User: How does a small protein grip a mostly helical surface where greasy leucines and phenylalanines lie among charges such as arginine and aspartate? The target is a heme-binding protein from Actinomycetota, and the binder is a 73-residue minibinder.

Target sequence: MENVVRVQHHVTYEAAAESLAAGIAKARELGVRAGIVVVDSFGEIVAAAKLDGANPKAWRGGLGKALFASGLGVPTEDFIEKRLKSDDVLYRALSSNPDTFIVPGGFPLRYDGKPVGGVGVSGGHYTDDSKVAKAVADRYAELVAEAGGG

Starting binder: GSSPVRVSIGEGSQNPRDAVFYVQDPNFERDPEARARVLKVARSFAAILAEELDVDATVKELPDRVRIDVSPR

Advisor: It has to cover the nonpolar patches without stranding charged groups away from water or a partner. The starting model does this with a strand, the loop after it and its first helix. Every structure and binding outcome here comes from computation rather than experiment. Each mutant is compared with the incumbent, the best binder so far.

User: Does Q14E make this a better binder?

Advisor: No, it is predicted to be worse. Binder loop residue Q14 has no stable contact with the target, and the glutamate mutant cannot be placed reliably. The added charge may be unwelcome, but the contacts offer no explanation.

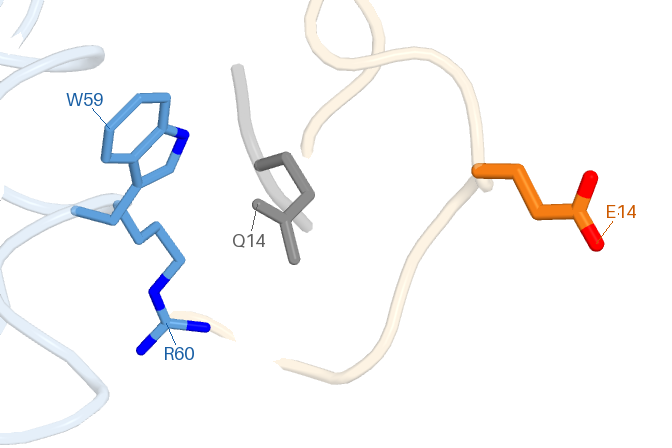
Q14E laid onto the earlier pose near target W59 and R60, with the old side chain gray, the new one orange and target residues blue. Throughout, dashed lines are the polar contacts of just the one model drawn; the text follows the consensus of the predictions, so the two can differ.

User: If the incumbent acquires R17Y, which way does binding move?

Advisor: Downward, the prediction says. Binder R17, in the same loop, also lacks a lasting contact. Swapping its flexible, charged side chain for an aromatic ring leaves the pose uncertain, so the cause is unclear.

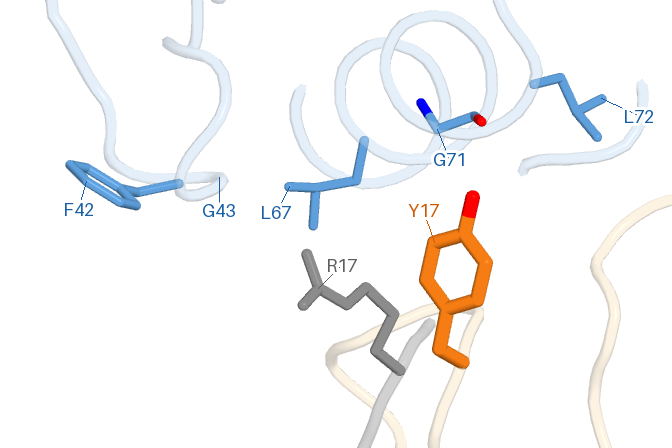
R17Y near target F42, L67, G71 and L72.

User: How does N15D+E52D affect recognition of the target?

Advisor: Predicted recognition improves, and this mutant becomes the incumbent. Binder loop position 15 stays against target L67. In the binder helix, E52 lies against target L72 and F79, whereas the shorter D52 meets F79 and forms a salt bridge with R83. Binder I9 also gains target T100. Moving a carboxylate from a leucine toward an arginine plausibly helps, but neither mutation can be credited alone.

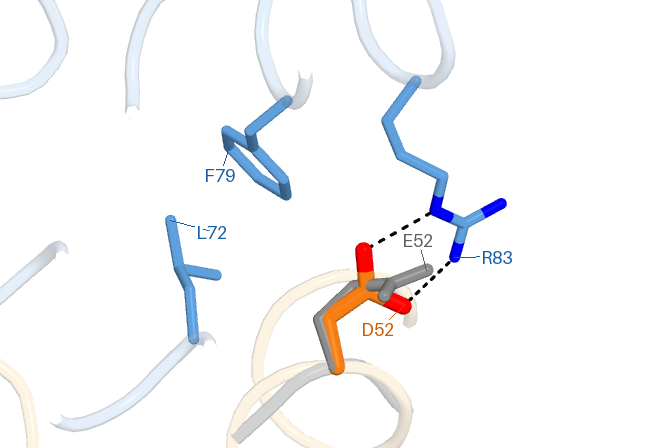
E52D, with the old binder laid onto the new pose, beside target L72, F79 and R83.

User: True or false: F45I costs the binder some binding.

Advisor: True, and the predicted loss is large. F45, on the binder helix, nestles against target L90, L94 and I102. With isoleucine, no dependable pose emerges. A smaller, branched side chain probably cannot fill the space the ring occupies.

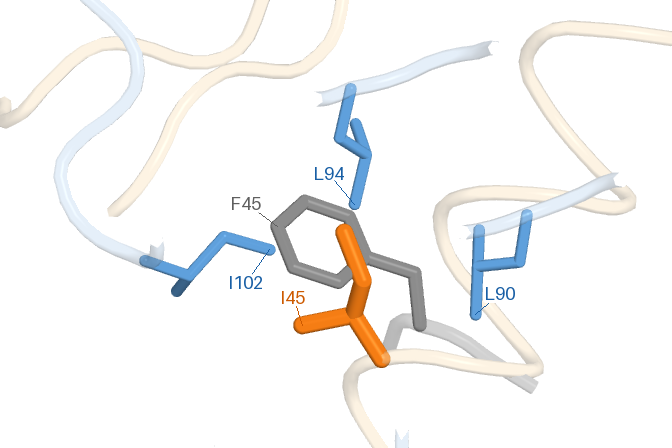
F45I among target L90, L94 and I102.

User: Does the Q14T+R17T mutant hold on more tightly?

Advisor: Seemingly not; its modelled grip loosens. In the incumbent, binder Q14 now hydrogen-bonds to the backbone of target R60 and touches L63, while binder R17 grazes target G71. Both threonines make only glancing contacts, and the pose shifts. Despite some new contacts elsewhere, binder S13 loses its hydrogen bond to target R60, and binder P16 leaves target L67. Either mutation could be responsible.

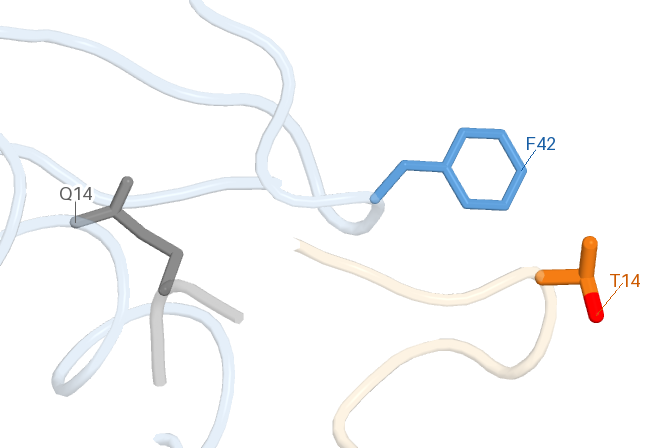
Q14T, with the old binder laid onto the new pose, near target F42.

User: Is the binder better with V7I?

Advisor: No, worse in the prediction. At this binder strand position, both residues touch target A93 and L94 and make backbone hydrogen bonds to A93 and N97. The extra carbon may crowd a snug fit, though the unchanged contacts cannot show that.

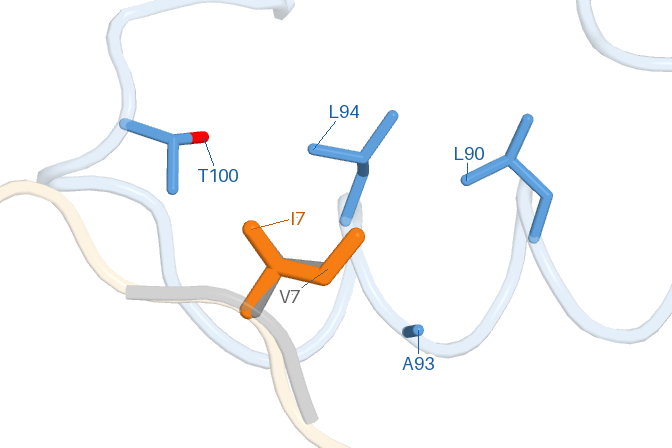
V7I beside target L90, A93, L94 and T100.

User: Suppose the incumbent takes on S13D+S44N. Where does binding go?

Advisor: Sharply downward, as modelled. Binder loop residue S13 has a backbone hydrogen bond with target R60, and binder helix residue S44 brushes target D87 and L90. Both replacements are bulkier, and one adds a charge, but the mutant has no trustworthy pose to reveal which matters.

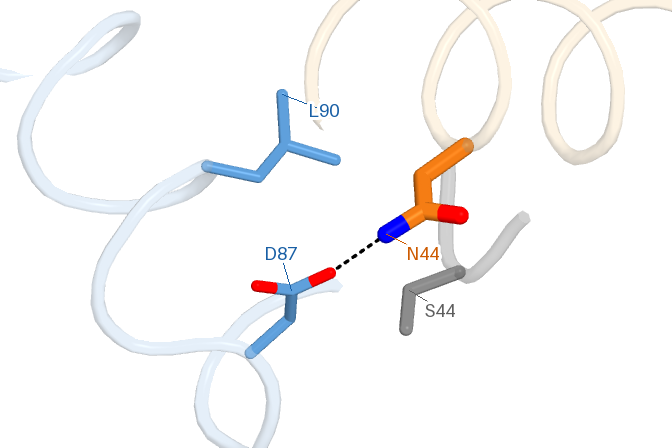
S44N near target D87 and L90.

User: What does Q14I do to recognition?

Advisor: It improves in the prediction, making this the incumbent. Binder Q14 offers a hydrogen bond to the backbone of target R60 and a contact with L63. Isoleucine gives up that bond but spreads across target R60, L63, G64, L67 and F101. Covering this largely nonpolar patch may outweigh both the lost bond and the lost contact between binder L53 and target F68.

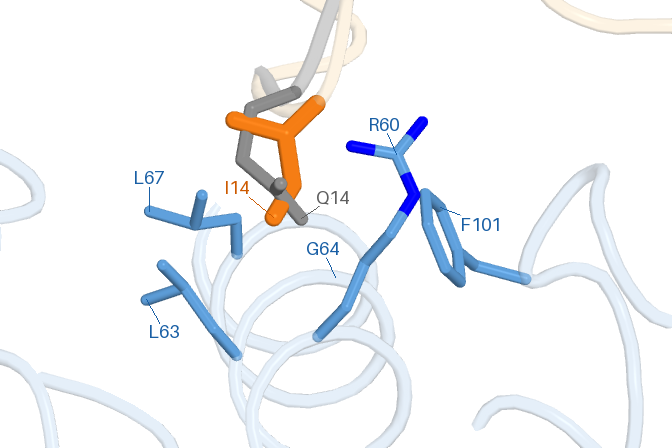
Q14I against target R60, L63, G64, L67 and F101.

User: True or false: L53Y sacrifices binding.

Advisor: True, a great deal of it is predicted to go. L53, on the binder helix, rests on target G71 and L72, and the tyrosine mutant finds no convincing placement. Glycine lets a neighbor come close to the backbone, so there may be no room for a long, rigid phenol.

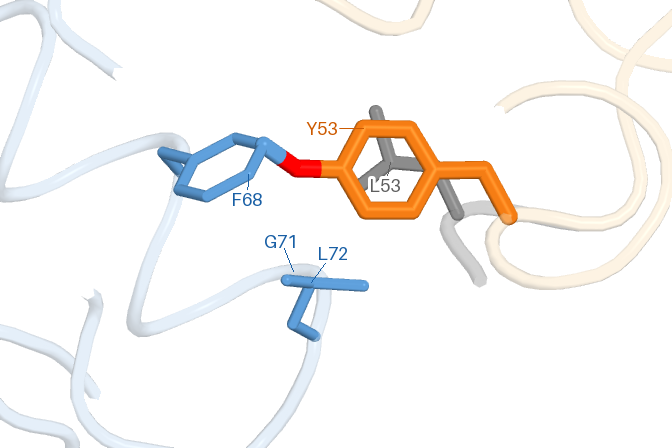
L53Y near target F68, G71 and L72.

User: Is the grip tighter with K40R?

Advisor: Seemingly yes, by the prediction, and the mutant takes over as incumbent. K40, on the binder helix, has no persistent partner, but arginine forms a salt bridge with target D87. Binder V5 and R37 also gain contact with target V89. The charge is unchanged, so arginine's reach and its flat, hydrogen-bonding tip probably make the difference.

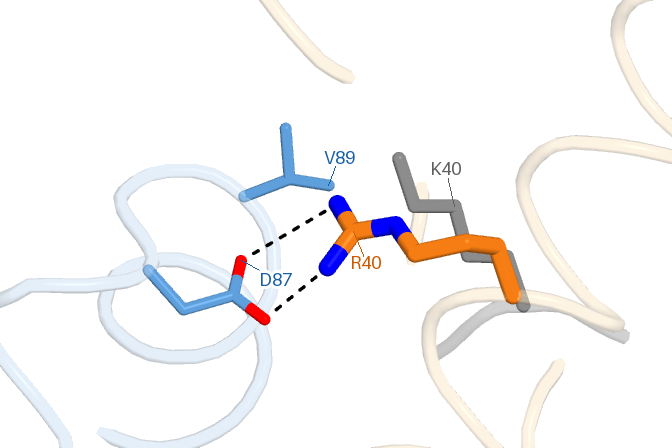
K40R beside target D87 and V89.

User: Does D15M improve the binder?

Advisor: No, it is predicted to be far worse. Binder D15 sits against target L67, while methionine reaches to F68 and F101 instead. That sounds like a good hydrophobic match, but binder S13, I14 and D52 lose contacts with target R60, L63 and R83, respectively. The longer side chain may unseat the loop.

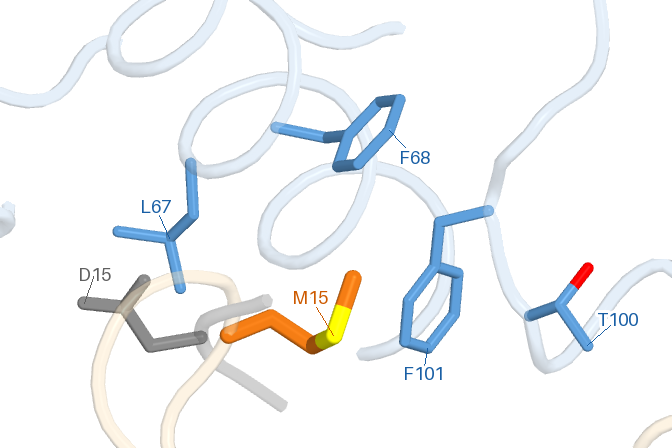
D15M near target L67, F68, T100 and F101.

User: With S13V added to the incumbent, which way does binding head?

Advisor: Downward, in the model. The backbone hydrogen bond between binder S13 and target R60 disappears, and valine only skims target R60 and F101. Its branched side chain may disfavor the loop shape that bond needs.

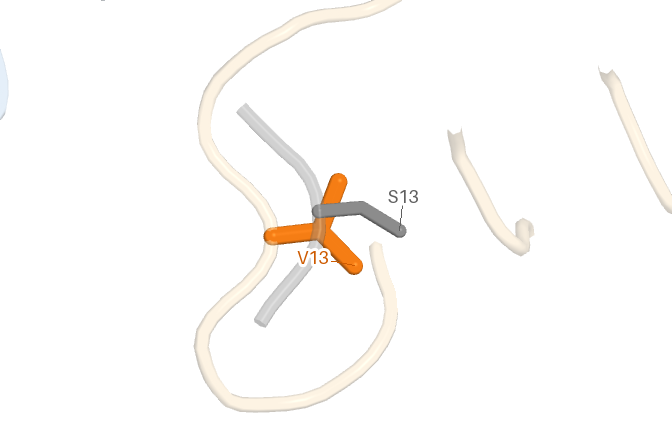
S13V, with no target residue close enough to be drawn.

User: Can you explain the effect of the reversion I14Q on recognition?

Advisor: Predicted recognition looks essentially the same, so the incumbent keeps I14. That residue currently touches target L63, L67 and F101. Glutamine keeps L63 and F101 and restores the hydrogen bond to R60's backbone, while binder P16 loses target L67. Polar and nonpolar contacts may roughly trade off here. With binder R40 present, isoleucine's earlier advantage does not reappear, so it deserves caution.

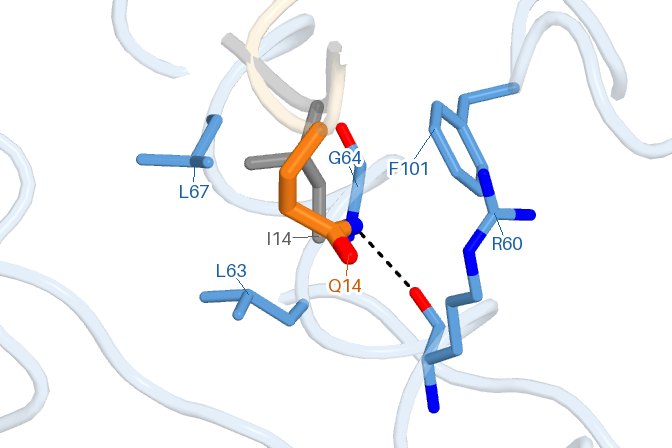
I14Q beside target R60, L63, G64, L67 and F101.

User: True or false: V5E+D15S weakens binding.

Advisor: True, and severely in the prediction. Binder V5, just before the strand, lies against target V89 and A93, and binder D15 against target L67. The mutant yields no reliable complex. A charge on the nonpolar patch could be costly, but the serine's effect cannot be separated from it.

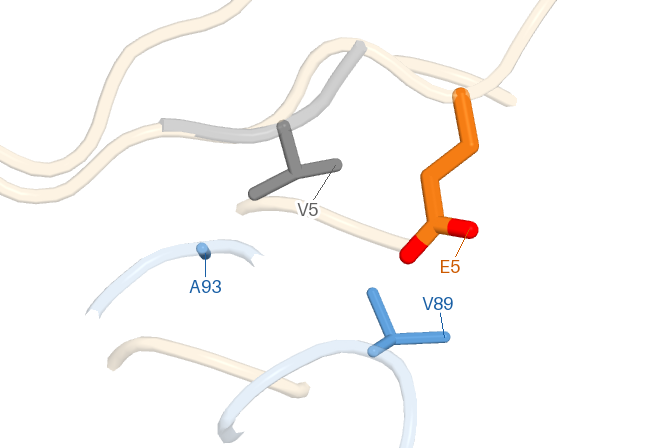
V5E laid onto the earlier pose near target V89 and A93.

User: Does the I48S mutant cling more firmly?

Advisor: Apparently not; the computed hold weakens. Serine at this binder helix position still touches target F79 and R83, but has much less nonpolar surface to offer. Binder F21 gains target I102, while binder V5 and V7 lose interactions with target A93, and binder P16 loses target L67. Isoleucine's bulk may help seat the whole binder.

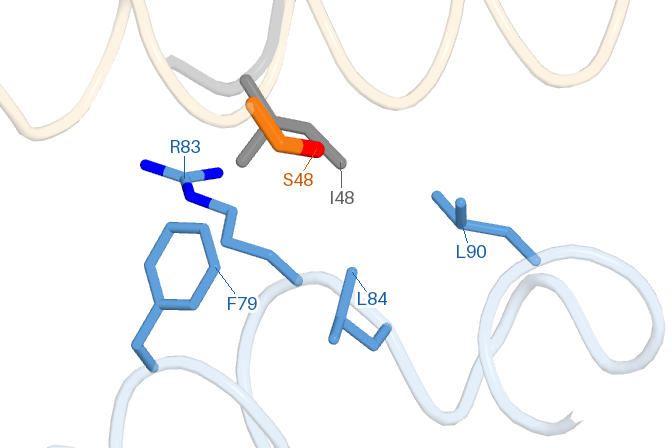
I48S near target F79, R83, L84 and L90.

User: Does I9L make for a better binder?

Advisor: No, it is predicted to be no different, and I9 stays. Both isomers touch target T100 and F101 from the binder strand, suggesting that this spot tolerates either branching pattern.

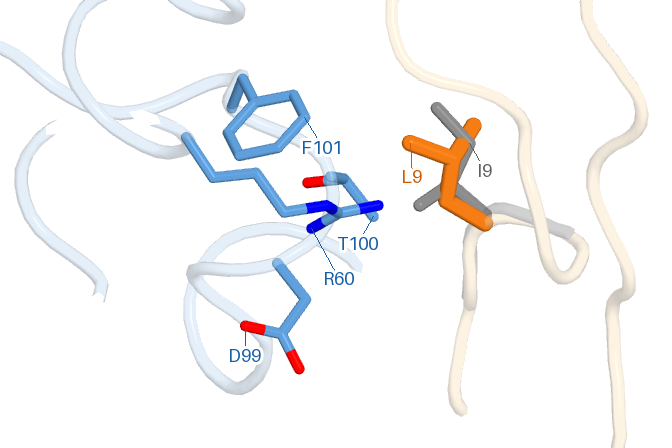
I9L near target R60, D99, T100 and F101.

User: If the incumbent picks up F45Y, where does binding end up?

Advisor: Much lower, by the prediction. Binder Y45 keeps target L90 and L94 but loses the I102 contact that phenylalanine makes, and binder I9 loses target T100. The added hydroxyl probably suits this greasy pocket poorly. Together with F45I, that suggests both shape and nonpolar character matter.

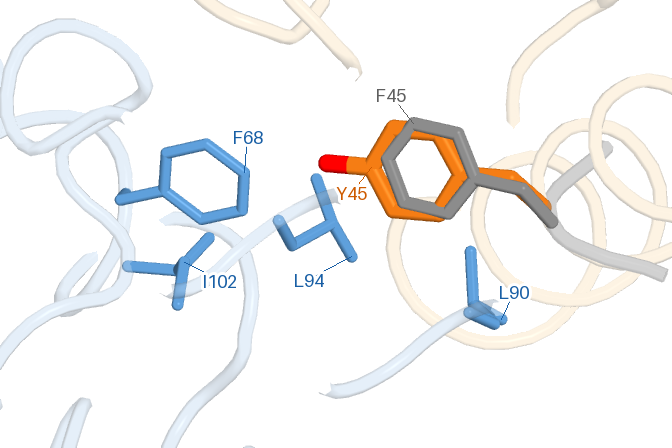
F45Y among target F68, L90, L94 and I102.

User: How does recognition fare with R37I+F45V?

Advisor: It suffers heavily in the model. On the binder helix, R37 leans on target V89 and F45 on target L90, L94 and I102, and the mutant has no credible pose. The other substitutions at 45 make the lost ring a likely suspect, but R37I may also contribute.

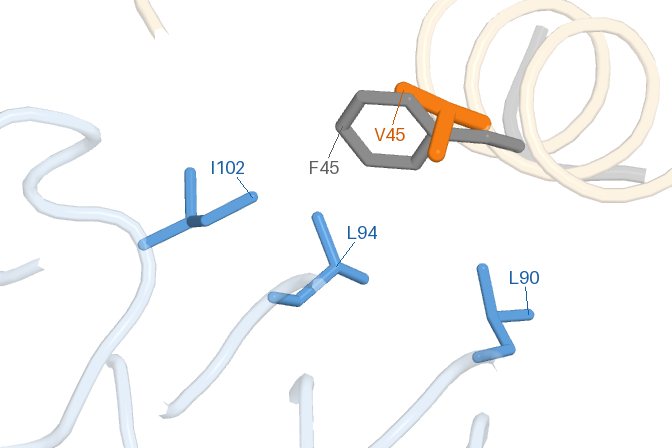
F45V among target L90, L94 and I102.

User: True or false: R40A gives up some binding.

Advisor: True, binding is predicted to drop. Alanine cannot make binder R40's salt bridge with target D87, and binder R37 loses target V89. New hydrogen bonds from binder R6 to target S96 and from binder R17 to the backbone of target S41 apparently do not compensate. As with lysine, a residue that misses the bridge fares worse than arginine.

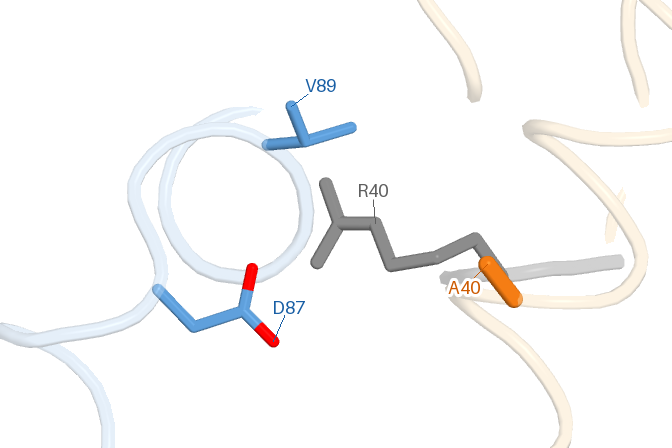
R40A near target D87 and V89.

User: Which design comes out best, and what does this target want?

Advisor: The best carries Q14I+N15D+K40R+E52D. It has a confidently modelled interface and is predicted to bind far better than the start.

Final binder: GSSPVRVSIGEGSIDPRDAVFYVQDPNFERDPEARARVLRVARSFAAILAEDLDVDATVKELPDRVRIDVSPR

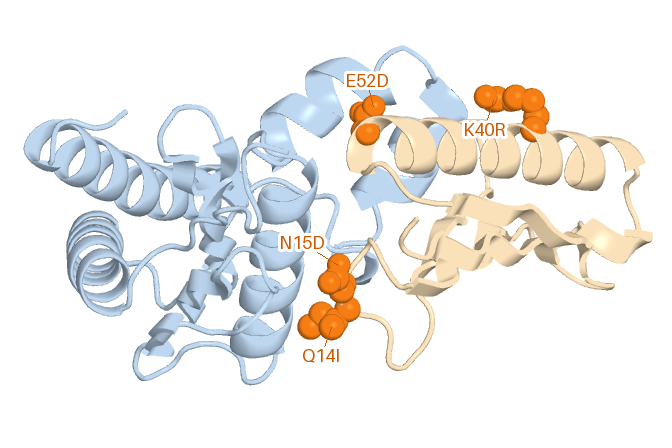
The final complex, with the target pale blue, the binder pale orange and side chains that differ from the start as orange spheres.

The predictions favor a closely fitted nonpolar core. On the binder helix, that means phenylalanine at 45 against target L90, L94 and I102, isoleucine at 48 against target F79 and R83, and leucine at 53 against target G71 and L72. Along the binder strand, valine suits 7, whose backbone bonds to target A93 and N97, while isoleucine or leucine serves at 9.

Around that core they favor paired charges: binder R40 with target D87, and binder E51 and D52 with target R83, although D52's benefit is seen only alongside N15D. In the binder loop, they favor serine at 13 near target R60, isoleucine or glutamine at 14 over target L63 and F101, and a short residue such as aspartate at 15 beside target L67.

They disfavor shrinking binder positions 45 or 48, adding a hydroxyl at 45, or adding bulk at 7, 13, 15 or 53. On the starting design, they also disfavor glutamate at 14 and tyrosine at 17. Even on this greasy surface, a more hydrophobic side chain appears to help only where it fits.